# A nanobody against a winged helix-turn-helix domain

The target is a winged helix-turn-helix domain-containing protein from Eubacteriales: MTHHEFAVLAYLARHPGWVFSASQIYEAVWDRDGEHCGTAVASVISQIRRKLTPDTPKGGYIRTVLGSGYKFESVI

The starting binder is a nanobody (VHH): QVQLVESGGGLVQAGGSLRLSCAASGSVRDIIVAGWYRQAPGKQREVVATSTSGGGTDYADSVKGRFTISRDNDKNTVDLQMNNLKPEDTADYYCRALILGRSGRVDLYWGQGTQVTVSS

Modelled complex:
């Protein structure tokens, strides 16, 4: 798991159930302006999902909330 | 409450092997991701290897082919097998884990560290 993958996972997991936008995640982890960051964050989320729960149809620990962002679910 | 306890460090000659073990004690439901980190004197702490609950592993380029991370979910341990050790591997080695407790809380833990010294 890369540095950014771990940092995104840890950020979400410390606030279970909270929905964070792609820009909030990018700014928290990359420590810079999150404008136009959606592809970078989505790519990292995809890698985290594959590495944590590759065979889970519901997305495992990290869930997408359409139109809002991503959240961590402790119950899978 | 969860604690990480490292063991297995010591003094070894170059070319030798050591096995580090990290045991998670307490109310552990899942070790979501665990890793071994190291810090040499005067240097920044760096990632050595990571292991995810899905079975994925990653290694620093400097240790690929020489180090192997493994986990035992029955014992809640994460081990680092270190082969063909070099003097540049000399460091304090730390276990880090993101752990889901049985309460449903997720926290990040560090172990106390174990010293590895590789003599030439």
């Amino acid at each position: 798991m890369t540095h950014h993958e771990f940092a995104v996972l840890a950020y979400l997991a410390r606030h279970p159930g909270w929905v964070f936008s792609a820009s909030q995640i990018y700014e928290a982890v990359w420590d810079r302006d999150g404008e136009h960051c959606g592809t970078a964050v989505a790519s990292v989320i995809s890698q985290i999902r594959r590495k944590l729960t590759p065979d889970t149809p519901k997305g495992g620990y990290i869930r997408t909330v359409l139109g809002s962002g991503y959240k961590f679910e402790s119950v899978i | 409450q969860v604690q990480l306890v490292e063991s297995g460090g010591g003094l070894v000659q170059a070319g030798g092997s050591l096995r580090l073990s990290c045991a998670a004690s307490g109310s552990v439901r899942d070790i979501i991701v665990a890793g071994w980190y190291r810090q040499a004197p005067g240097k920044q702490r760096e990632v050595v290897a990571t292991s995810t609950s899905g079975g994925g592993t990653d290694y620093a380029d400097s240790v690929k082919g020489r180090f192997t991370i493994s986990r035992d979910n029955d014992k809640n341990t994460v081990d680092l097998q270190m082969n063909n050790l070099k003097p540049e591997d000399t460091a304090d080695y730390y276990c880090r884990a993101l752990i889901l407790g049985r309460s449903g809380r997720v926290d990040l833990y560090w172990g106390q560290g174990t010293q590895v010294t590789v003599s030439s």

Residues are numbered sequentially along each chain, without an antibody numbering scheme. None of these binders has been made or tested, and all structures and binding effects are computed.

The site combines the target's helical residues Phe6, Leu9, Ala10, Ala13, Arg14, Lys51 and Leu52 with strand residue Phe72 and loop residues including Met1, Tyr61 and Ser74. At the start, the binder's CDR1 touches Met1, Phe6, Leu52, Tyr61 and Phe72. CDR2 hydrogen-bonds to the backbone of Met1, Lys51 and Leu52, while CDR3 lies across Phe6, Leu9, Ala13, Tyr61 and Phe72. Each candidate is made from the best design so far and compared with it.

## The CDR2 edge and the CDR3 face

In which direction does D58L shift predicted affinity for the target?

Result: Downward; affinity likely drops. The binder's Asp58, in CDR2, hydrogen-bonds to the backbone of target Met1 and forms a salt bridge with Lys51, though it sits near the like-charged Glu5. Leucine only rests against Met1, and the binder's Leu100 loses target Tyr61. The polar bonds seem to be worth more than relief from repulsion.

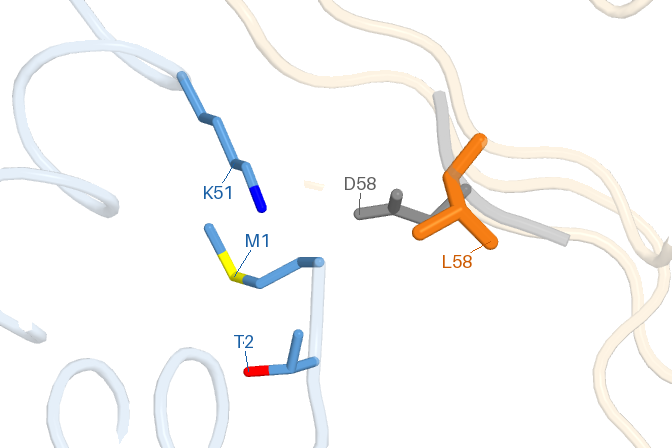
D58L beside target Met1, Thr2 and Lys51, with the old side chain gray, the new one orange and the target's residues blue. The close-ups each come from a single predicted structure, whose polar contacts are dashed; the text goes by what most predictions agree on, which may be fewer bonds.

Before we order L98Q, is it expected to hurt binding?

Result: Yes, predicted binding suffers badly. Leu98, in CDR3, packs against the target's Leu9, whereas glutamine leaves the binder without a reliable modelled pose. A polar amide is probably costly to bury against this hydrophobic helix surface.

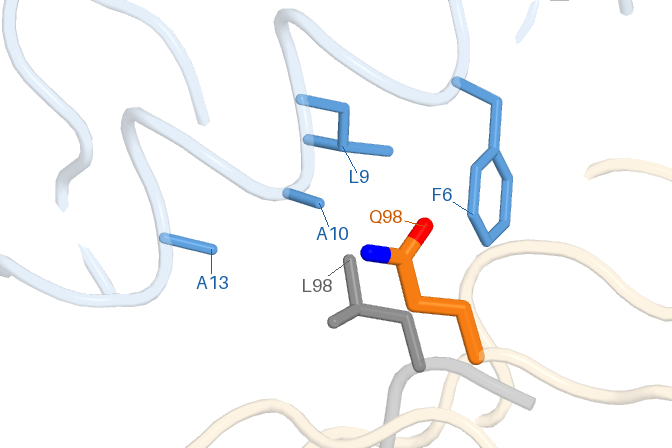
L98Q with target Phe6, Leu9, Ala10 and Ala13.

Do L100M and L108F together strengthen the binder's modelled hold?

Result: No, predicted binding gets weaker. In CDR3, Leu100 touches target Tyr61, and methionine extends this to Phe72 and Ser74. Leu108 only grazes target Phe6, while phenylalanine lies against Phe6 and Ala10. The added contacts do not explain the decline, and neither edit can be blamed alone.

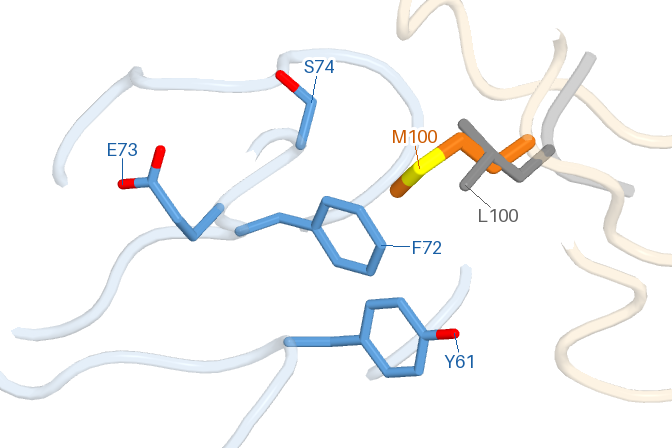
L100M with target Tyr61, Phe72, Glu73 and Ser74.

## The hydrophobic patches and their polar neighbors

Is the I32F candidate predicted to bind more weakly than the best design so far, or more strongly?

Result: More strongly, by prediction, and I32F is carried forward. Ile32, in CDR1, sits against target Leu52, Tyr61 and Phe72. Phenylalanine keeps these and adds Leu9, and the binder's Leu98 gains target Phe6. In exchange, binder Thr52 loses target Leu52, and Asp58 loses its salt bridge. The ring may suit this partly aromatic patch better than isoleucine, which branches close to the backbone.

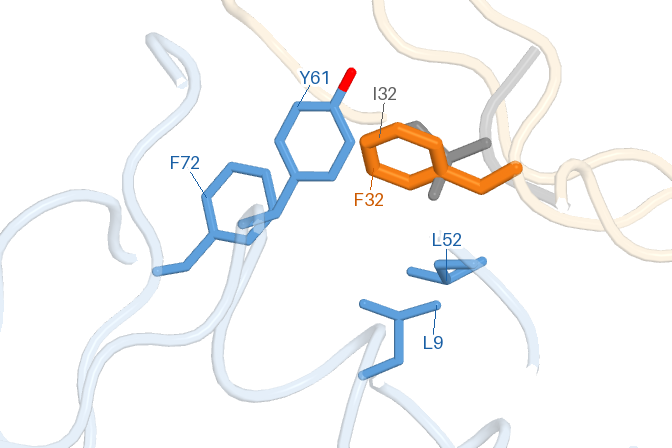
I32F with target Leu9, Leu52, Tyr61 and Phe72.

Does L98N hurt or help computed binding?

Result: It is predicted to hurt greatly. Leu98 now contacts both Phe6 and Leu9 of the target, and with asparagine no dependable pose emerges. Although close to leucine in size, asparagine is polar, which suggests that size alone is not enough here.

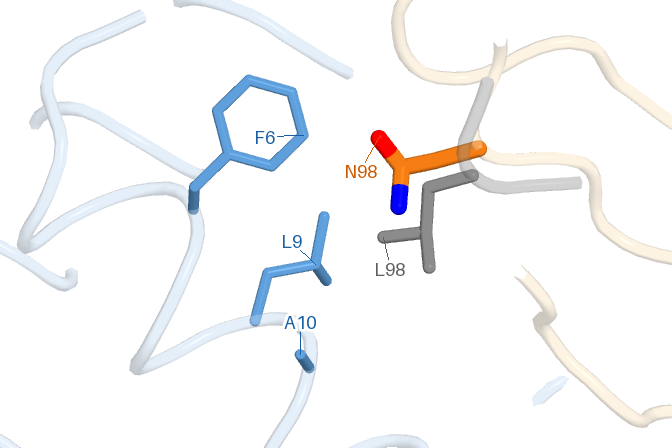
L98N with target Phe6, Leu9 and Ala10.

Where does the D58N candidate stand against the best design so far?

Result: Behind it in predicted binding. Asp58 still bonds to the backbone of target Met1, but asparagine makes no lasting contact. Binder Thr52 also loses Met1, and Arg96 loses target Phe6. The carboxylate appears useful even without its salt bridge, perhaps because it accepts a hydrogen bond better than a neutral amide does.

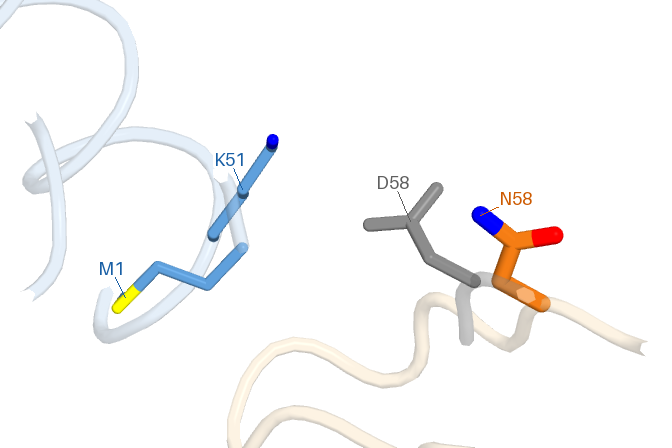
D58N with target Met1 and Lys51.

Which way is L98P expected to move affinity?

Result: Sharply downward, by prediction. Leucine's contacts with target Phe6 and Leu9 give way to a complex that cannot be placed with confidence. Proline is not polar, but it is short and constrains the backbone. Together with the two amides, it suggests that this position needs both hydrophobicity and reach.

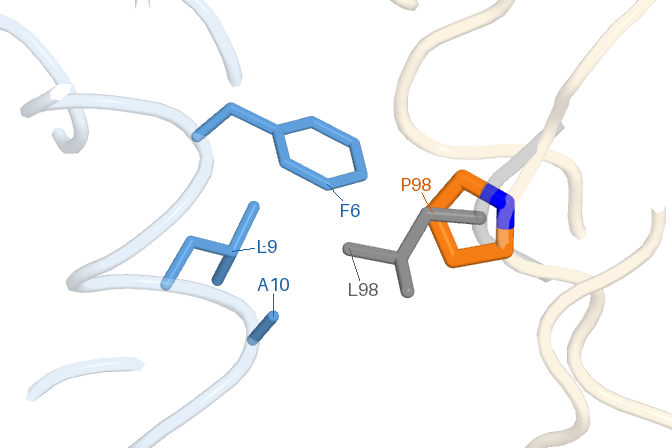
L98P, laid onto the earlier design's pose, with target Phe6, Leu9 and Ala10.

If we put S53N on the order sheet, does predicted binding suffer?

Result: Yes, a large loss is expected. Ser53, in CDR2, hydrogen-bonds to the backbone of target Leu52, while asparagine merely presses against that residue. The binder's Phe32 loses Leu52 as well, though Leu98 gains target Ala10. A small hydroxyl probably fits this close approach in a way that a longer side chain cannot.

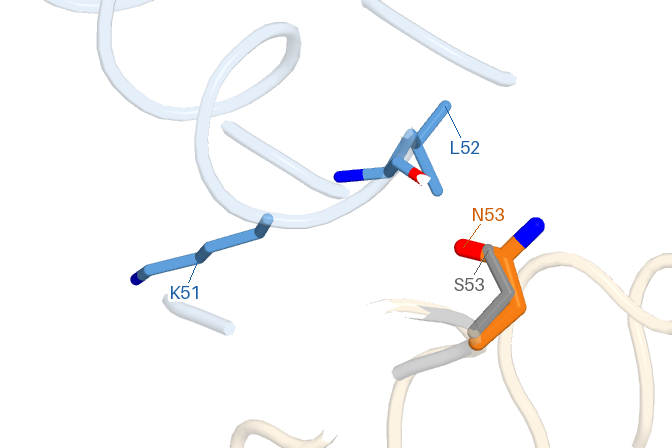
S53N with target Lys51 and Leu52.

Is R29S predicted to tighten the binder's grip?

Result: No, modelled binding gets much weaker. Arg29, in CDR1, reaches out to hydrogen-bond with the backbone of target Ser74. Serine keeps no stable contact with the target. It can form hydrogen bonds, but is presumably too short to make this one.

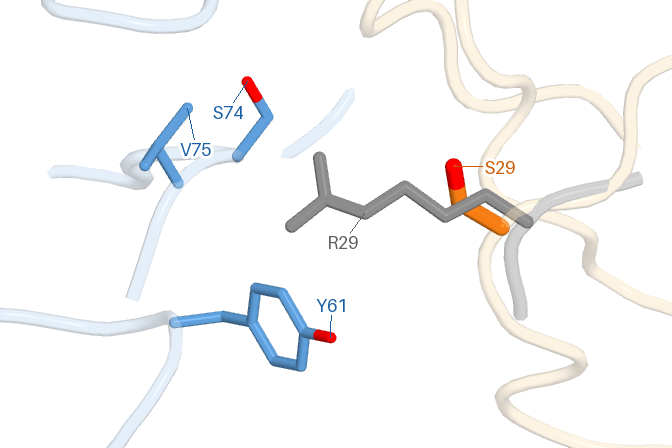
R29S with target Tyr61, Ser74 and Val75.

Would L108Y be expected to make a weaker binder or a stronger one?

Result: Weaker, most likely. Leu108 now lies against target Phe6, and so does tyrosine. However, binder Arg96 loses Phe6 and Thr52 loses target Met1. The larger ring gains no new partner and may disturb the packing around it.

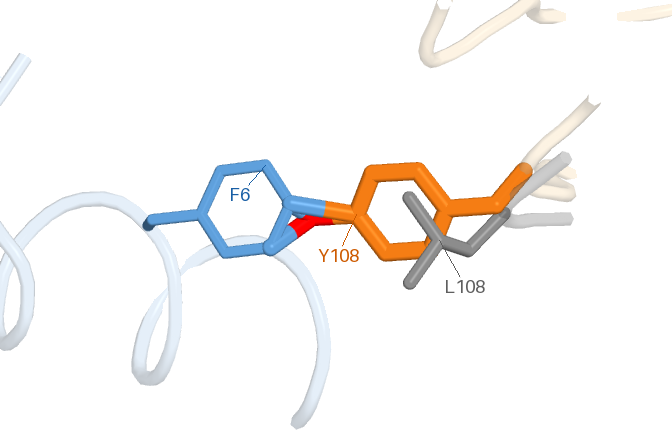
L108Y with target Phe6.

Do F32I and D58N together hurt or help?

Result: They are predicted to hurt severely. Beforehand, Phe32 contacts target Leu9, Leu52, Tyr61 and Phe72, and Asp58 bonds to Met1. Afterward there is no trustworthy pose. One edit undoes an earlier gain and the other was unfavorable alone, so weakening two separate parts of the interface may be too much.

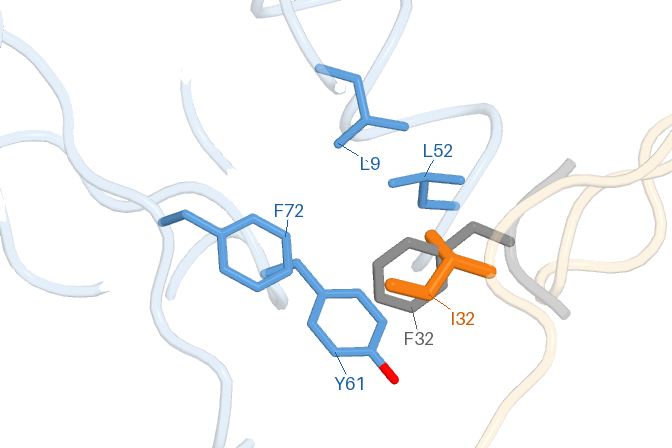
F32I with target Leu9, Leu52, Tyr61 and Phe72.

## CDR3 along the helix and CDR1 beside it

How does the V106G candidate compare with the best design so far?

Result: It is ahead in predicted binding, and V106G joins I32F. Val106, in CDR3, packs against target Ala13 and Phe72. Glycine instead makes backbone-to-backbone hydrogen bonds with Ala13 and Arg14. Three other binder residues gain packing: Arg29 with target Ser74, Leu98 with Ala10, and Leu100 with Phe72. Removing the side chain plausibly lets the loop bend and settle closer to the helix.

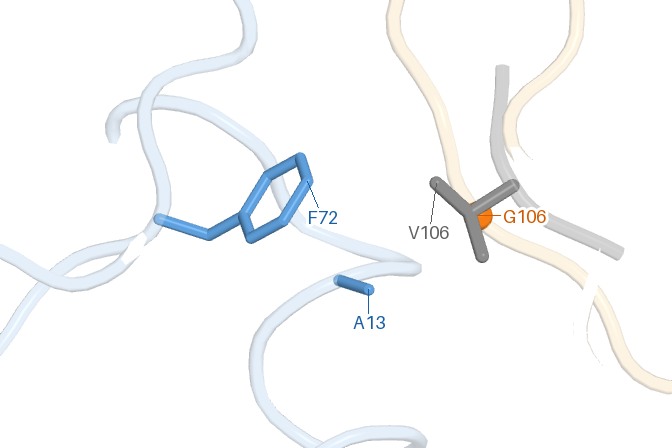
V106G with target Ala13 and Phe72.

In which direction do F32I and V33Y together shift computed affinity?

Result: Downward; predicted affinity falls. Isoleucine touches the same four target residues as Phe32, and tyrosine touches Met1 and Phe6 just as Val33 does. The changes lie elsewhere. Binder Ser53 loses its hydrogen bond, Arg29 its packing on target Ser74, and Thr52 its contact with Met1, while Thr52 gains Leu52 and Leu108 gains Ala10. The pair may shift how the binder sits, but the effect of V33Y alone is unknown.

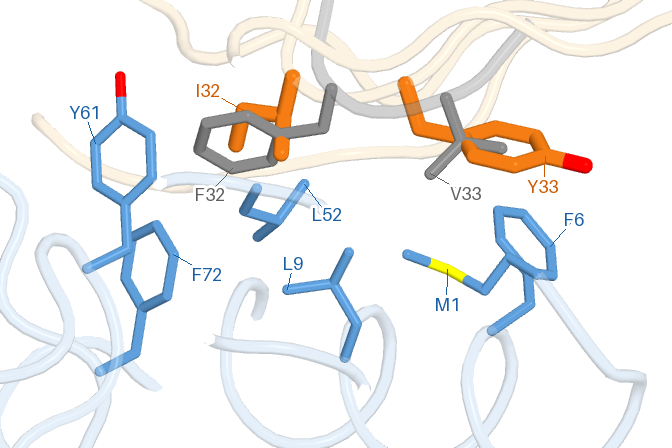
F32I and V33Y with target Met1, Phe6, Leu9, Leu52, Tyr61 and Phe72.

Before we order R29Q with F32L, is the pair expected to hurt binding?

Result: No, it is predicted to help, and both edits are kept alongside V106G. Glutamine preserves Arg29's hydrogen bond to the backbone of target Ser74, though not its packing there. Leucine retains Tyr61 and Phe72 but gives up Phe32's contacts with Leu9 and Leu52. These reduced contacts do not explain the gain, and neither edit can claim it alone. Glutamine does show that the Ser74 bond can form without a positive charge.

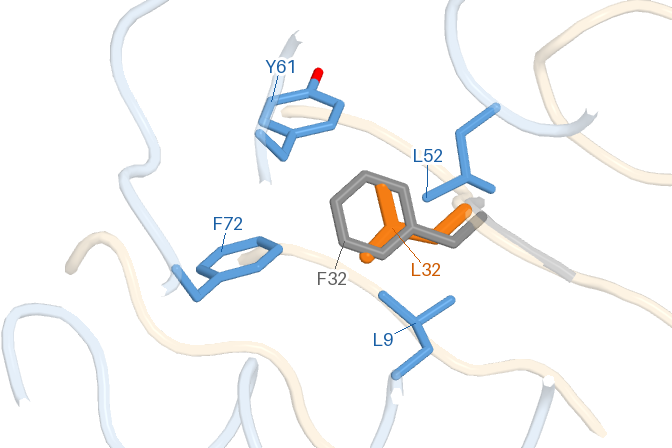
F32L with target Leu9, Leu52, Tyr61 and Phe72.

## The margins of CDR3 and the CDR2 turn

Does R96N strengthen the binder's modelled hold?

Result: No, predicted binding stays roughly where it was, and the edit is not kept. Arg96, in CDR3, leans on target Phe6, while asparagine has no persistent contact. That packing seems to contribute little, perhaps because binder Val33, Leu98 and Leu108 also cover Phe6.

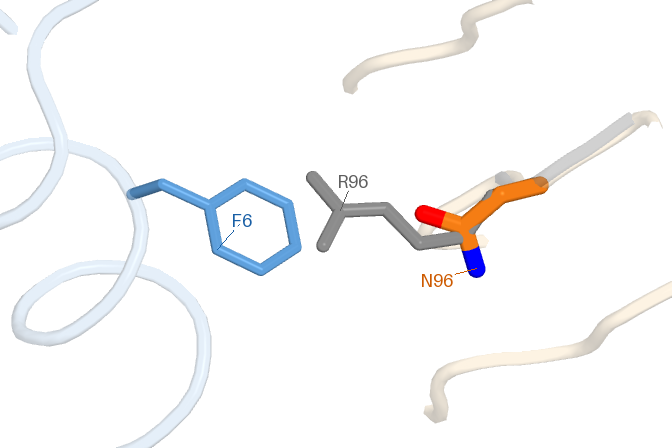
R96N with target Phe6.

Is the G104F candidate predicted to bind more weakly or more strongly?

Result: More weakly, by prediction. Gly104, in CDR3, only brushes target Ala13, Pro16, Phe72 and Ser74. Phenylalanine packs against Ser74, and the binder's Gln29 loses its hydrogen bond to that residue. The ring may crowd out a more useful interaction or restrict the loop's shape.

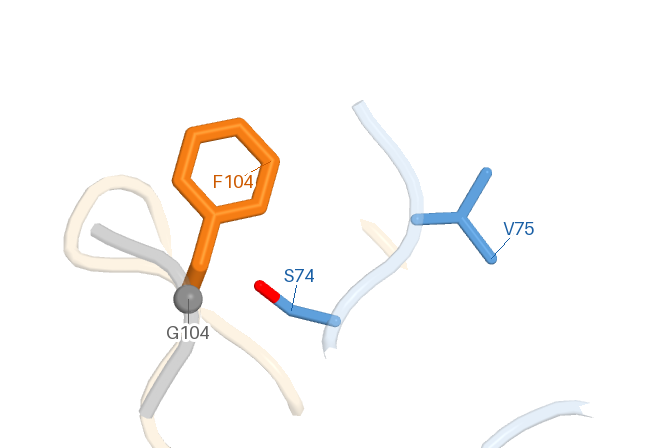
G104F with target Ser74 and Val75.

Do S53H and L108G together hurt or help?

Result: They are expected to hurt. Histidine trades Ser53's bond to the backbone of target Leu52 for simple packing, and glycine hardly reaches Phe6, which Leu108 covered. Binder Thr50 gains a hydrogen bond to the backbone of target Met1, Arg105 gains one to that of Arg14, and Asp107 packs against Arg14. These apparently fail to compensate. The lost serine bond echoes S53N, but the two edits cannot be separated here.

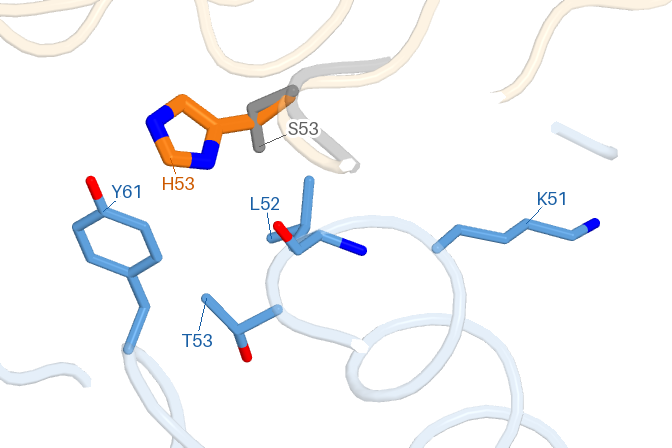
S53H with target Lys51, Leu52, Thr53 and Tyr61.

## The complex as a whole

The best design overall carries R29Q, I32L and V106G: QVQLVESGGGLVQAGGSLRLSCAASGSVQDILVAGWYRQAPGKQREVVATSTSGGGTDYADSVKGRFTISRDNDKNTVDLQMNNLKPEDTADYYCRALILGRSGRGDLYWGQGTQVTVSS

It is predicted to bind far better than the starting nanobody, and its interface is modelled with confidence.

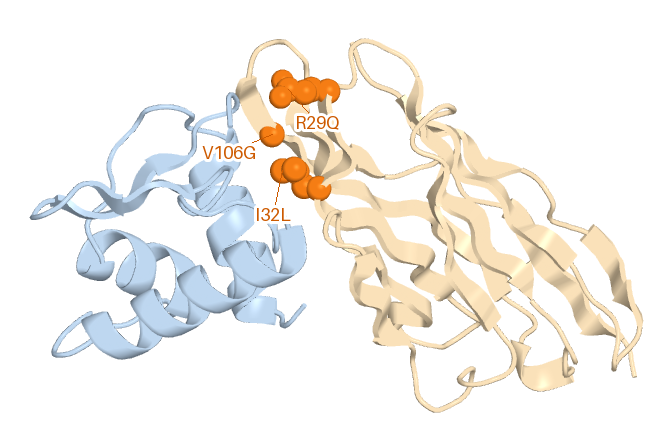
The whole final complex, with the target pale blue, the binder pale orange and the side chains that differ from the start as orange spheres.

So what does this target want? The predictions favor a hydrophobic center, above all the binder's Leu98 against target Phe6, Leu9 and Ala10. Binder Val33 and Leu108 also cover Phe6, while Leu100 and position 32 cover Tyr61 and Phe72. At 32, phenylalanine is favored over isoleucine, and leucine does well when paired with Gln29.

Around that center, the predictions favor hydrogen bonds to the target's backbone. These call for a long donor at binder position 29 to reach Ser74, a small serine at 53 for Leu52, and glycine at 106 to approach Ala13. Binder Thr52 and Gly54 add backbone bonds at Lys51 and Leu52, and Asp30 bonds to Tyr61, although these three were never varied. Aspartate is preferred to leucine or asparagine at 58, even though it is not among the final model's contacts, whereas Arg96 appears replaceable.

The predictions argue against amides or proline at 98, serine at 29, a larger side chain at 53, and aromatic bulk at 104 or 108. They also warn against judging an edit only by the packing it adds, since a new contact can come at the expense of a hydrogen bond.